Reading a minibinder interface on SarZ

An arginine projects from a helix of the target, the HTH-type transcriptional regulator SarZ from Ligilactobacillus, at the edge of a site that mixes basic, polar and hydrophobic side chains. The starting design is a 64-residue minibinder that meets this site mainly with its first and third helices.

Target sequence: MLEHKPNKLENELCFAVYTAQKFYNRFYTESLKEFKLTYPQYITLLVLWEEQRPMMIKELGERLGLDTGTLTPLLKRMEKNGWVTRERTGEDGRKVFVSLTDYSVKMEAEIKSHVQDCFENVDMTQAEYKKNVELVKEIGDKIYDNNRELEERQRRRLRS

Starting binder: PKFSEDLTIDDKAMILFGLYKANGADVDALIADENRLSIGLSEEDREYILQQAQDYYVLYKDVF

In silico complex, binder last:
């Protein structure tokens, strides 16, 4: 069992995660600004560039960890800016598909190359990068599992 | 360095995201708050900051 007794902020895992997130947001803001592309829009494009097909909004939301209602305003801004198209299909329009525009398809190589150039001086090998991704995912999973247990305990208390 | 000149574009977007969330995602309030924060910035930078704050709300509202 983890014994958690914080005494220095810089030794706290929560602060390390906060700091890393802040610097990543700053990095992507600076690297993507010339494309008029926000970080949330960029990770949405990464999914669409990977899949290379129209995707239902629900499917895209599952990849991003977002529900469709939350994702819709982001996609509307991306459509307005020419990154994607949204097409309602099916009976009663229940299915909405998101597709890359010709512009976003053509821009993939340039955007990724620019981001890579901005990332060039990060002192980390490919192997270290891959290991750090798995480490951060593991940390997130553990906190997620703990949050679920805490929320379930609280719900049981309120019912009783 | 001057006070507001030390804030990056992303710093401003994060501040606006926080205000946007606190105001219940009120777009008119967001625009008013941005006007006060972005004095001296180009129209392109101001529009980018507004988009980033709203996009951060999409990504982060259930997290932070």
């Amino acid at each position: 069992m983890l014994e958690h007794k914080p005494n220095k902020l810089e030794n706290e895992l929560c602060f390390a995660v906060y700091t890393a997130q802040k610097f990543y947001n700053r990095f992507y803001t600076e690297s993507l600004k010339e494309f008029k592309l926000t970080y949330p829009q960029y990770i949405t494009l990464l999914v669409l560039w990977e899949e290379q097909r129209p995707m239902m909004i629900k499917e895209l939301g599952e990849r991003l960890g977002l529900d469709t209602g939350t994702l819709t305003p982001l996609l509307k801004r991306m459509e307005k800016n020419g990154w994607v198209t949204r097409e309602r299909t099916g009976e009663d329009g229940r299915k909405v598909f998101v597709s890359l525009t010709d512009y976003s398809v053509k821009m993939e190589a340039e955007i990724k190359s620019h981001v890579q150039d901005c990332f060039e001086n990060v002192d980390m090998t490919q192997a270290e990068y891959k290991k750090n991704v798995e480490l951060v995912k593991e940390i997130g999973d553990k906190i997620y599992d703990n949050n679920r247990e805490l929320e379930e305990r609280q719900r049981r208390r309120l019912r009783s | 360095p001057k006070f507001s000149e030390d804030l990056t574009i992303d710093d401003k977007a994060m501040i606006l995201f926080g205000l946007y969330k606190a105001n219940g995602a009120d777009v008119d309030a967001l625009i008013a708050d941005e006007n006060r924060l972005s004095i001296g910035l180009s129209e392109e930078d101001r529009e980018y900051i507004l988009q980033q704050a709203q996009d951060y709300y999409v990504l982060y509202k259930d997290v932070f």

Every structure here is a model, and every statement about binding is a prediction drawn from the modelled interface, not a measurement. Each mutant carries replacements in the binder and is compared with the incumbent, the best design so far.

Q: What does Q52A/Q54M, in helix 3, do to the starting design?

A: Predicted affinity is about the same, and the start remains the incumbent. Binder Gln52 hydrogen-bonds to target Thr29 and the Tyr39 backbone, whereas alanine only grazes target Thr38. Binder Met54 rests on target Arg77 without the glutamine's hydrogen bonds. These bonds may add little overall, perhaps because polar groups must shed water to form them.

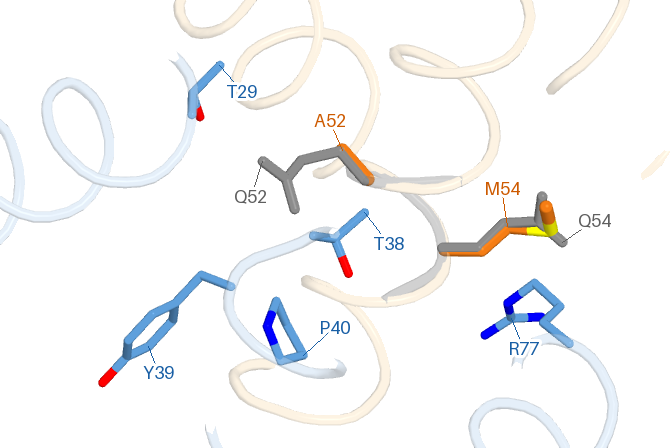
Q52A/Q54M near target Thr29, Thr38, Tyr39 and Arg77, with old side chains gray, new ones orange and target residues blue. Dashes in these pictures mark polar contacts in a single prediction; the text follows the consensus of the predictions, so the two can differ.

Q: How does N35D/Q51M fare?

A: It is predicted to bind far better and becomes the incumbent. In helix 3, position 51 trades hydrogen bonds to target Gln41 and Asn81 for packing against Thr38. Binder Leu59 also reaches target Leu66, and binder Phe64 reaches target Tyr18. Position 35, in helix 2, has no lasting contact before or after, so the flexible, nonpolar methionine is the likelier cause, though it is not tested alone.

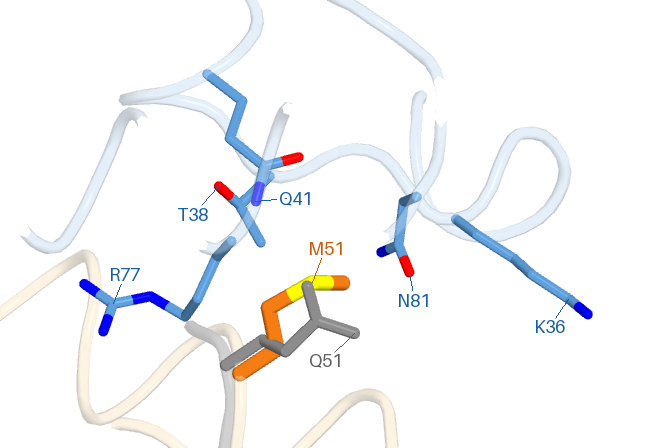
Q51M beside target Thr38, Gln41 and Asn81.

Q: What follows from Y48Q/D55S/L59K, all in helix 3?

A: The mutant is expected to be a much weaker binder and is dropped. It has no reliable modelled position, so only the old contacts offer clues. Binder Tyr48 lies against target Lys33 and the Lys36 to Thr38 loop. Binder Asp55 forms a salt bridge with target Arg77 and hydrogen bonds with Thr38 and Gln41. Binder Leu59 sits among target Tyr39, Pro40, Ile43 and Leu66, a hydrophobic patch unlikely to welcome lysine. Any of the three replacements could be responsible.

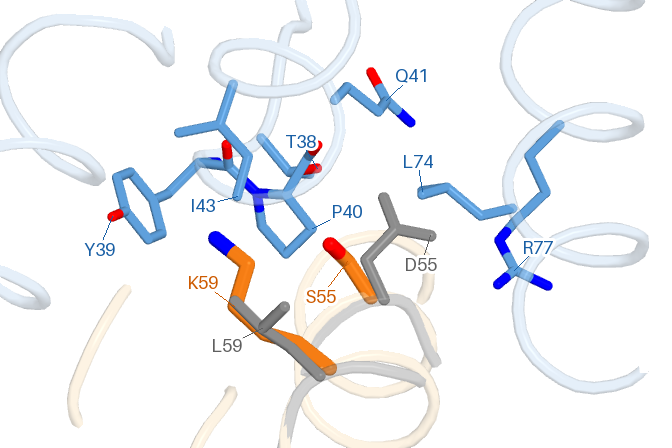
D55S and L59K laid onto the earlier design's pose, near target Thr38, Tyr39, Pro40, Ile43 and Arg77.

Q: What about D45E/D55V, in the same helix?

A: Predicted affinity is far lower, so the incumbent stays. Again the binder cannot be placed with confidence. Glutamate keeps the charge that binder Asp45 pairs with target Lys33, but valine cannot reproduce the polar bonds of binder Asp55 to target Thr38, Gln41 and Arg77. Losing Asp55, as the previous mutant also does, is the more plausible cause.

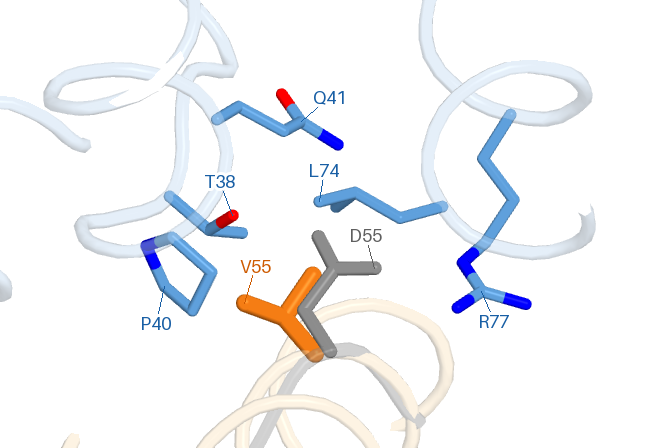
D55V laid onto the earlier design's pose, facing target Thr38, Gln41 and Arg77.

Q: How does Q54M/D62N compare with the incumbent?

A: The modelled interaction gets weaker, and neither replacement is kept. Binder Met54 still lies against target Arg77 and hydrogen-bonds to it through the backbone, while position 62, later in helix 3, has no stable contact either way. The binder's Leu59 and Phe64 lose their respective contacts with target Leu66 and Tyr18, which may matter more than either local change.

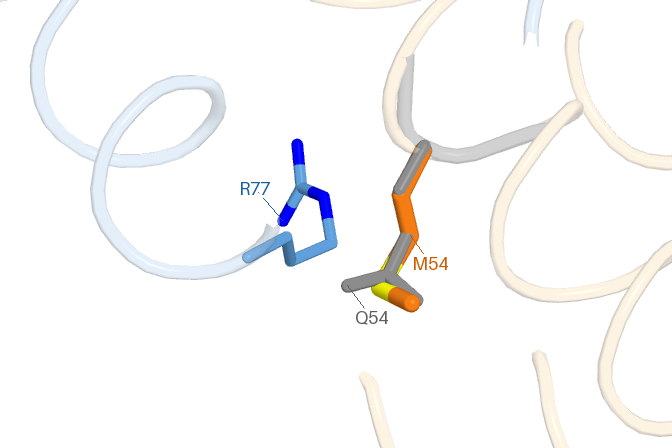
Q54M next to target Arg77.

Q: What is the effect of Q52N/F64M?

A: This pair is expected to reduce affinity sharply and is discarded. Asparagine, one carbon shorter than binder Gln52, still touches target Thr38 but no longer reaches Thr29. At the binder's tail, methionine gives up the contacts of Phe64 with target Tyr18 and Gln21. Binder Gln54 also loses its hydrogen bond to target Arg77, so several losses may add up.

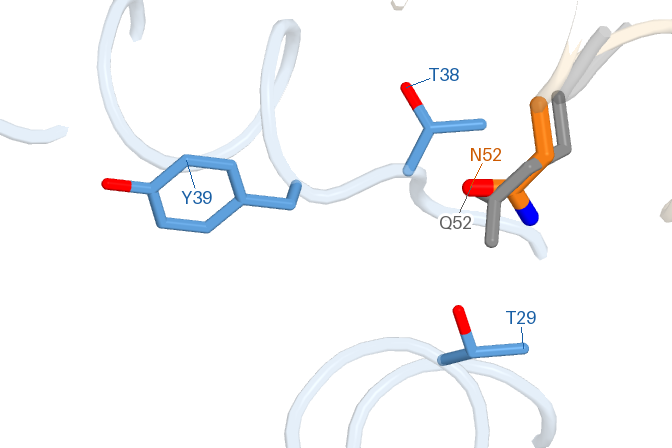
Q52N with target Thr29, Thr38 and Tyr39.

Q: Where does Y48R/K61H, in helix 3, leave the design?

A: It is predicted to bind worse, and the incumbent stands. Binder Arg48 hydrogen-bonds to the target's Thr29 backbone, but leaves the loop that tyrosine covers and puts a positive charge near target Lys33. That lysine also loses its salt bridge to binder Asp45. Repulsion and lost packing probably outweigh the closer contact of binder His61 with target Thr70.

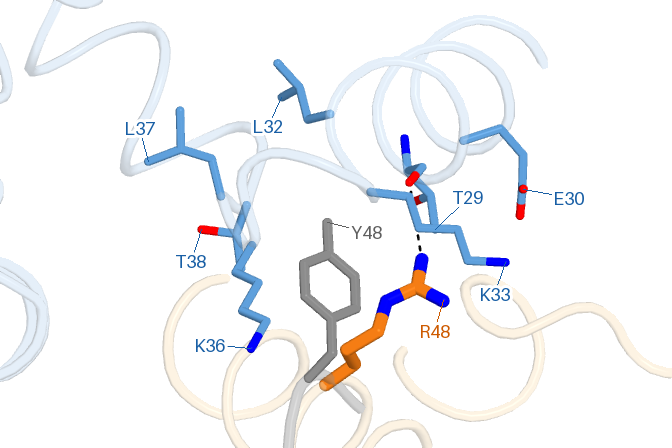
Y48R among target Thr29, Lys33, Lys36 and Leu37.

Q: What happens with P1M/Q52I/Q54M?

A: Predicted affinity is higher, and all three replacements are carried forward. Binder Ile52 loses the hydrogen bond to target Thr29 but keeps packing against Thr29 and Thr38, whose methyl groups plausibly suit a branched, nonpolar neighbour. Binder Tyr48 gains hydrogen bonds to the target backbone at Thr29 and Lys33. Binder Met1 makes no lasting contact, and Met54, still on target Arg77, has already appeared in mutants with no predicted gain. Ile52 is therefore the leading candidate, though unproven.

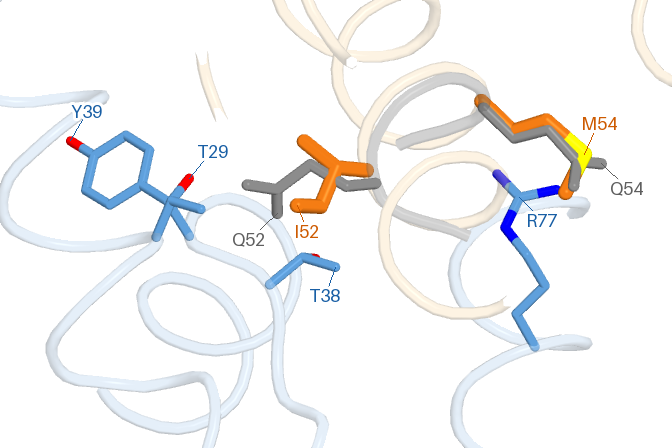
Q52I and Q54M near target Thr29, Thr38 and Arg77.

Q: How does the design respond to I9D/M51S?

A: The modelled interaction gets much weaker, and the mutant is set aside. In helix 1, Ile9 rests on target Thr29 and Lys33. Aspartate there gains a salt bridge to Lys33 but sits near the like charge of target Glu30. Binder Ser51 hardly reaches target Thr38. The new ion pair apparently cannot repay the repulsion and the lost packing at two positions.

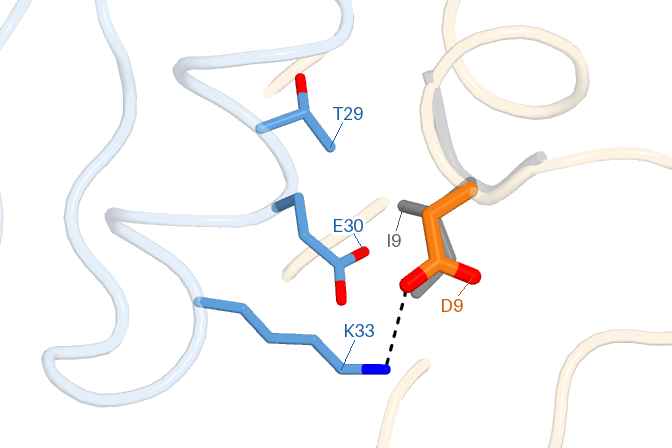
I9D beside target Thr29, Glu30 and Lys33.

Q: What does I9A/Y60F/F64W do?

A: It is predicted to bind far worse and is not kept. Binder Ala9 only brushes target Thr29 and Glu30. In helix 3, Phe60 lacks the hydroxyl with which tyrosine hydrogen-bonds to target Gln21 and Asn25. Binder position 64 has no persistent contact in either this incumbent or the mutant, so suspicion falls on the other two replacements.

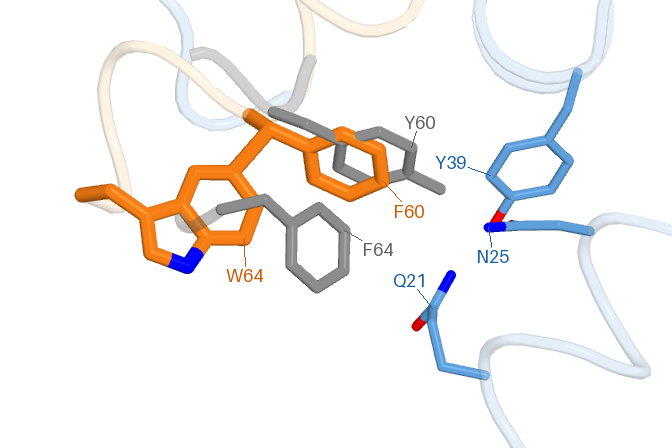
Y60F and F64W with target Gln21, Asn25 and Tyr39.

Q: What comes of L7A/A29K?

A: The pair is expected to enhance affinity, giving a new incumbent. Neither binder position 7, in a loop, nor 29, in helix 2, holds a contact with the target before or after. A salt bridge appears between binder Glu44 and target Lys36, but the contacts do not show how the replacements produce the gain.

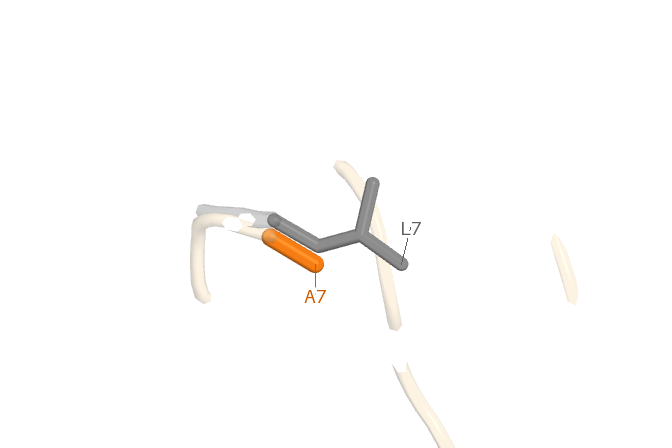
L7A, with no target residue near enough to draw.

Q: How does L37R/S38Q turn out?

A: This mutant is expected to be a weaker binder, so the incumbent remains. Both binder positions, in helix 2 and the following loop, lack stable target contacts in either form. The bridge from binder Glu44 to target Lys36 disappears, but the cause of the decline is unclear.

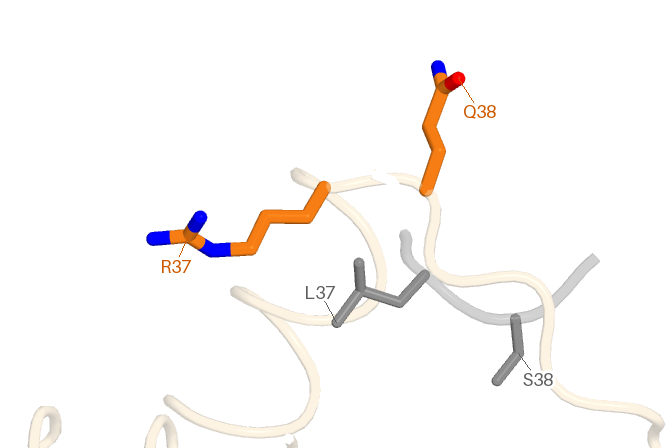
L37R/S38Q with the old binder laid onto the new pose and no target residue near enough to draw.

Q: What is the result of E34Y/S42T?

A: Predicted affinity is essentially unchanged, and the incumbent is retained. Neither the helix 2 position nor the loop position engages the target. The bridge from binder Glu44 to target Lys36 is lost here too, which suggests that it is not decisive by itself.

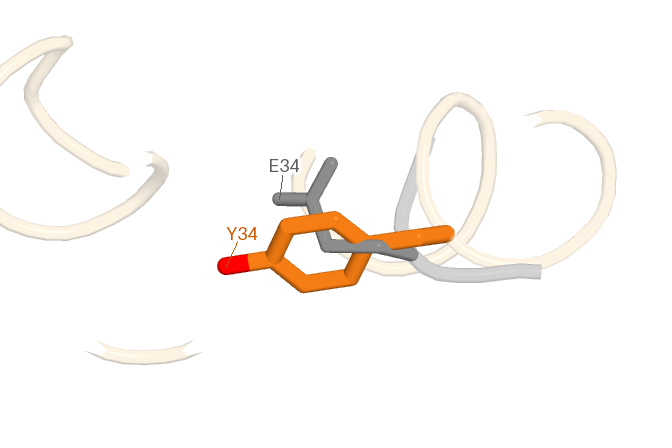
E34Y, with no target residue within drawing range.

Q: What does M51I/Y60L do in helix 3?

A: It is predicted to bind worse and is dropped. Isoleucine, shorter than methionine and branched near the backbone, only skims target Thr38, Gln41 and Arg77. Binder Leu60 cannot make the tyrosine's hydrogen bonds to target Gln21 and Asn25. Either loss could count, and hydrophobicity alone does not seem to be enough.

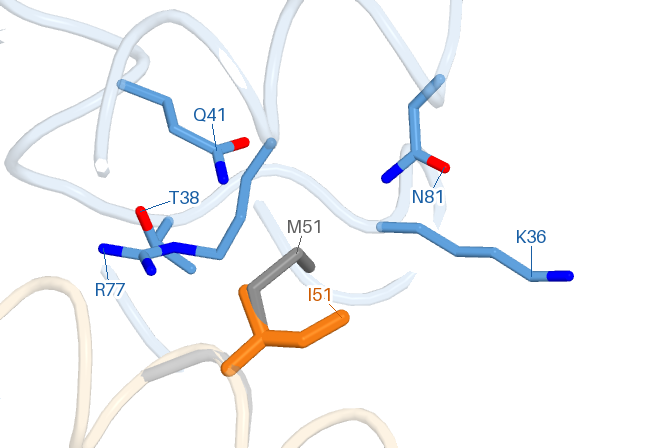
M51I near target Thr38, Gln41 and Arg77.

Q: How does I9K/Y48L compare?

A: Predicted affinity is lower, and the incumbent holds. Binder Lys9 touches target Lys33 but brings a like charge close to it. Binder Leu48 contacts only that same lysine, giving up the tyrosine's loop packing and backbone hydrogen bonds. The salt bridge from binder Asp45 is also lost, as with Y48R/K61H, hinting that added positive charge is unwelcome here.

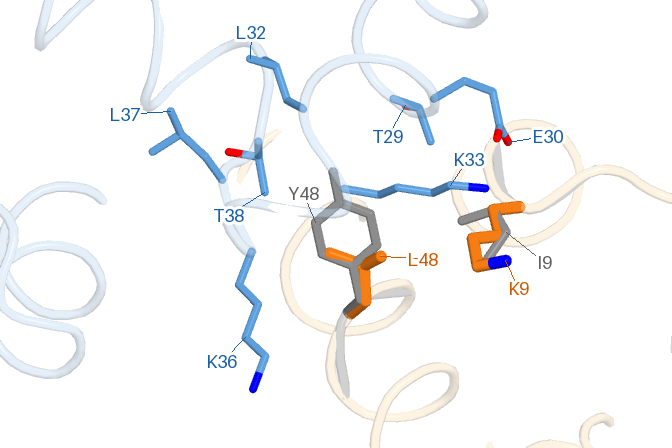
I9K/Y48L around target Thr29, Lys33, Lys36 and Leu37.

Q: What follows from M51Q/Y60I?

A: The modelled interaction gets far weaker, and the mutant is rejected. Binder Gln51 recovers its hydrogen bonds to target Gln41 and Asn81 but stops packing against Thr38. Binder Ile60 loses hold of the target, and binder Leu59 slips off target Ile43. The result fits the earlier preference for methionine over glutamine, although removing binder Tyr60 may account for much of it.

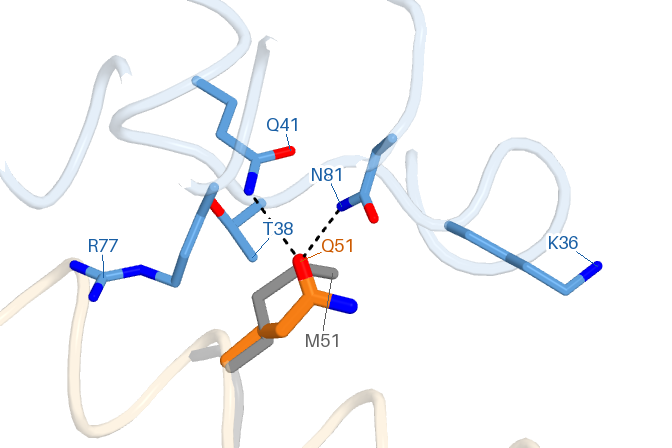
M51Q facing target Thr38, Gln41 and Asn81.

Q: What happens with A25G/M51E?

A: The mutant is predicted to bind about as well as the incumbent, which stays. Binder position 25, in a loop, makes no lasting contact. Binder Glu51 both lies against target Thr38 and hydrogen-bonds to Gln41 and Asn81. Methionine and glutamate share that packing, while glutamine, serine and isoleucine largely lack it, so reaching Thr38 may matter more than being nonpolar.

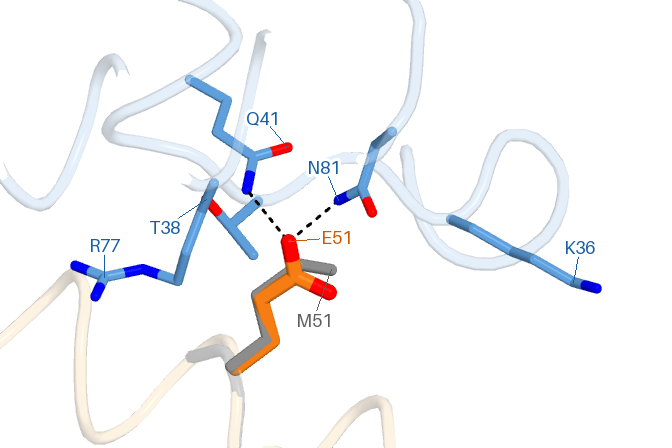
M51E beside target Thr38, Gln41 and Asn81.

The best design overall is the incumbent established by L7A/A29K. It carries P1M/L7A/A29K/N35D/Q51M/Q52I/Q54M, has a confidently modelled interface and is predicted to bind far better than the start.

Final binder: MKFSEDATIDDKAMILFGLYKANGADVDKLIADEDRLSIGLSEEDREYILMIAMDYYVLYKDVF

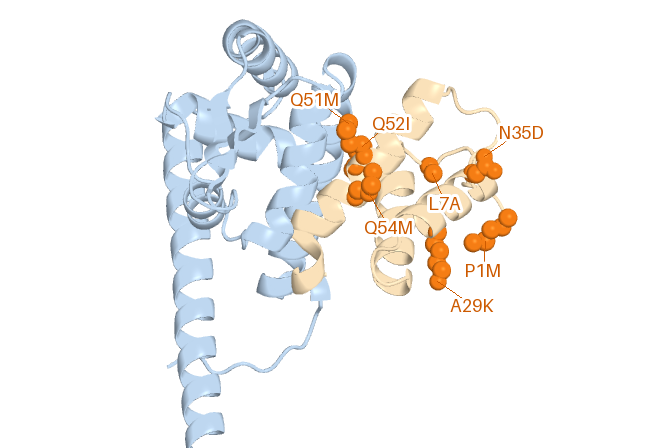
The whole final complex, with the target pale blue, the binder pale orange and side chains that differ from the start as orange spheres.

Against SarZ, the predictions favor a binder whose third helix combines polar anchors with close packing. Because every mutant carries several replacements, the preferences at single positions are inferences. The apparent anchors are binder Asp55, an acid facing target Arg77, Thr38 and Gln41; binder Tyr48, covering the target's Lys33 to Leu37 stretch and bonding to its backbone; and binder Tyr60, offering a hydroxyl to target Gln21 and Asn25.

Around them, the models favor a side chain at binder position 51 that lies against target Thr38, such as methionine, an isoleucine at 52 against target Thr29 and Thr38, and a leucine at 59 in the hydrophobic patch around target Pro40 and Ile43. Helix 1 adds nonpolar Ile9 against target Thr29 and Lys33. The binder's Asp11 and Asp45 pair with target Arg26 and Lys33, though their individual worth is untested. The predictions argue against placing positive charge beside target Lys33 or negative charge beside target Glu30, shrinking the side chains at binder positions 9 and 51, and stripping the anchors of their polar groups.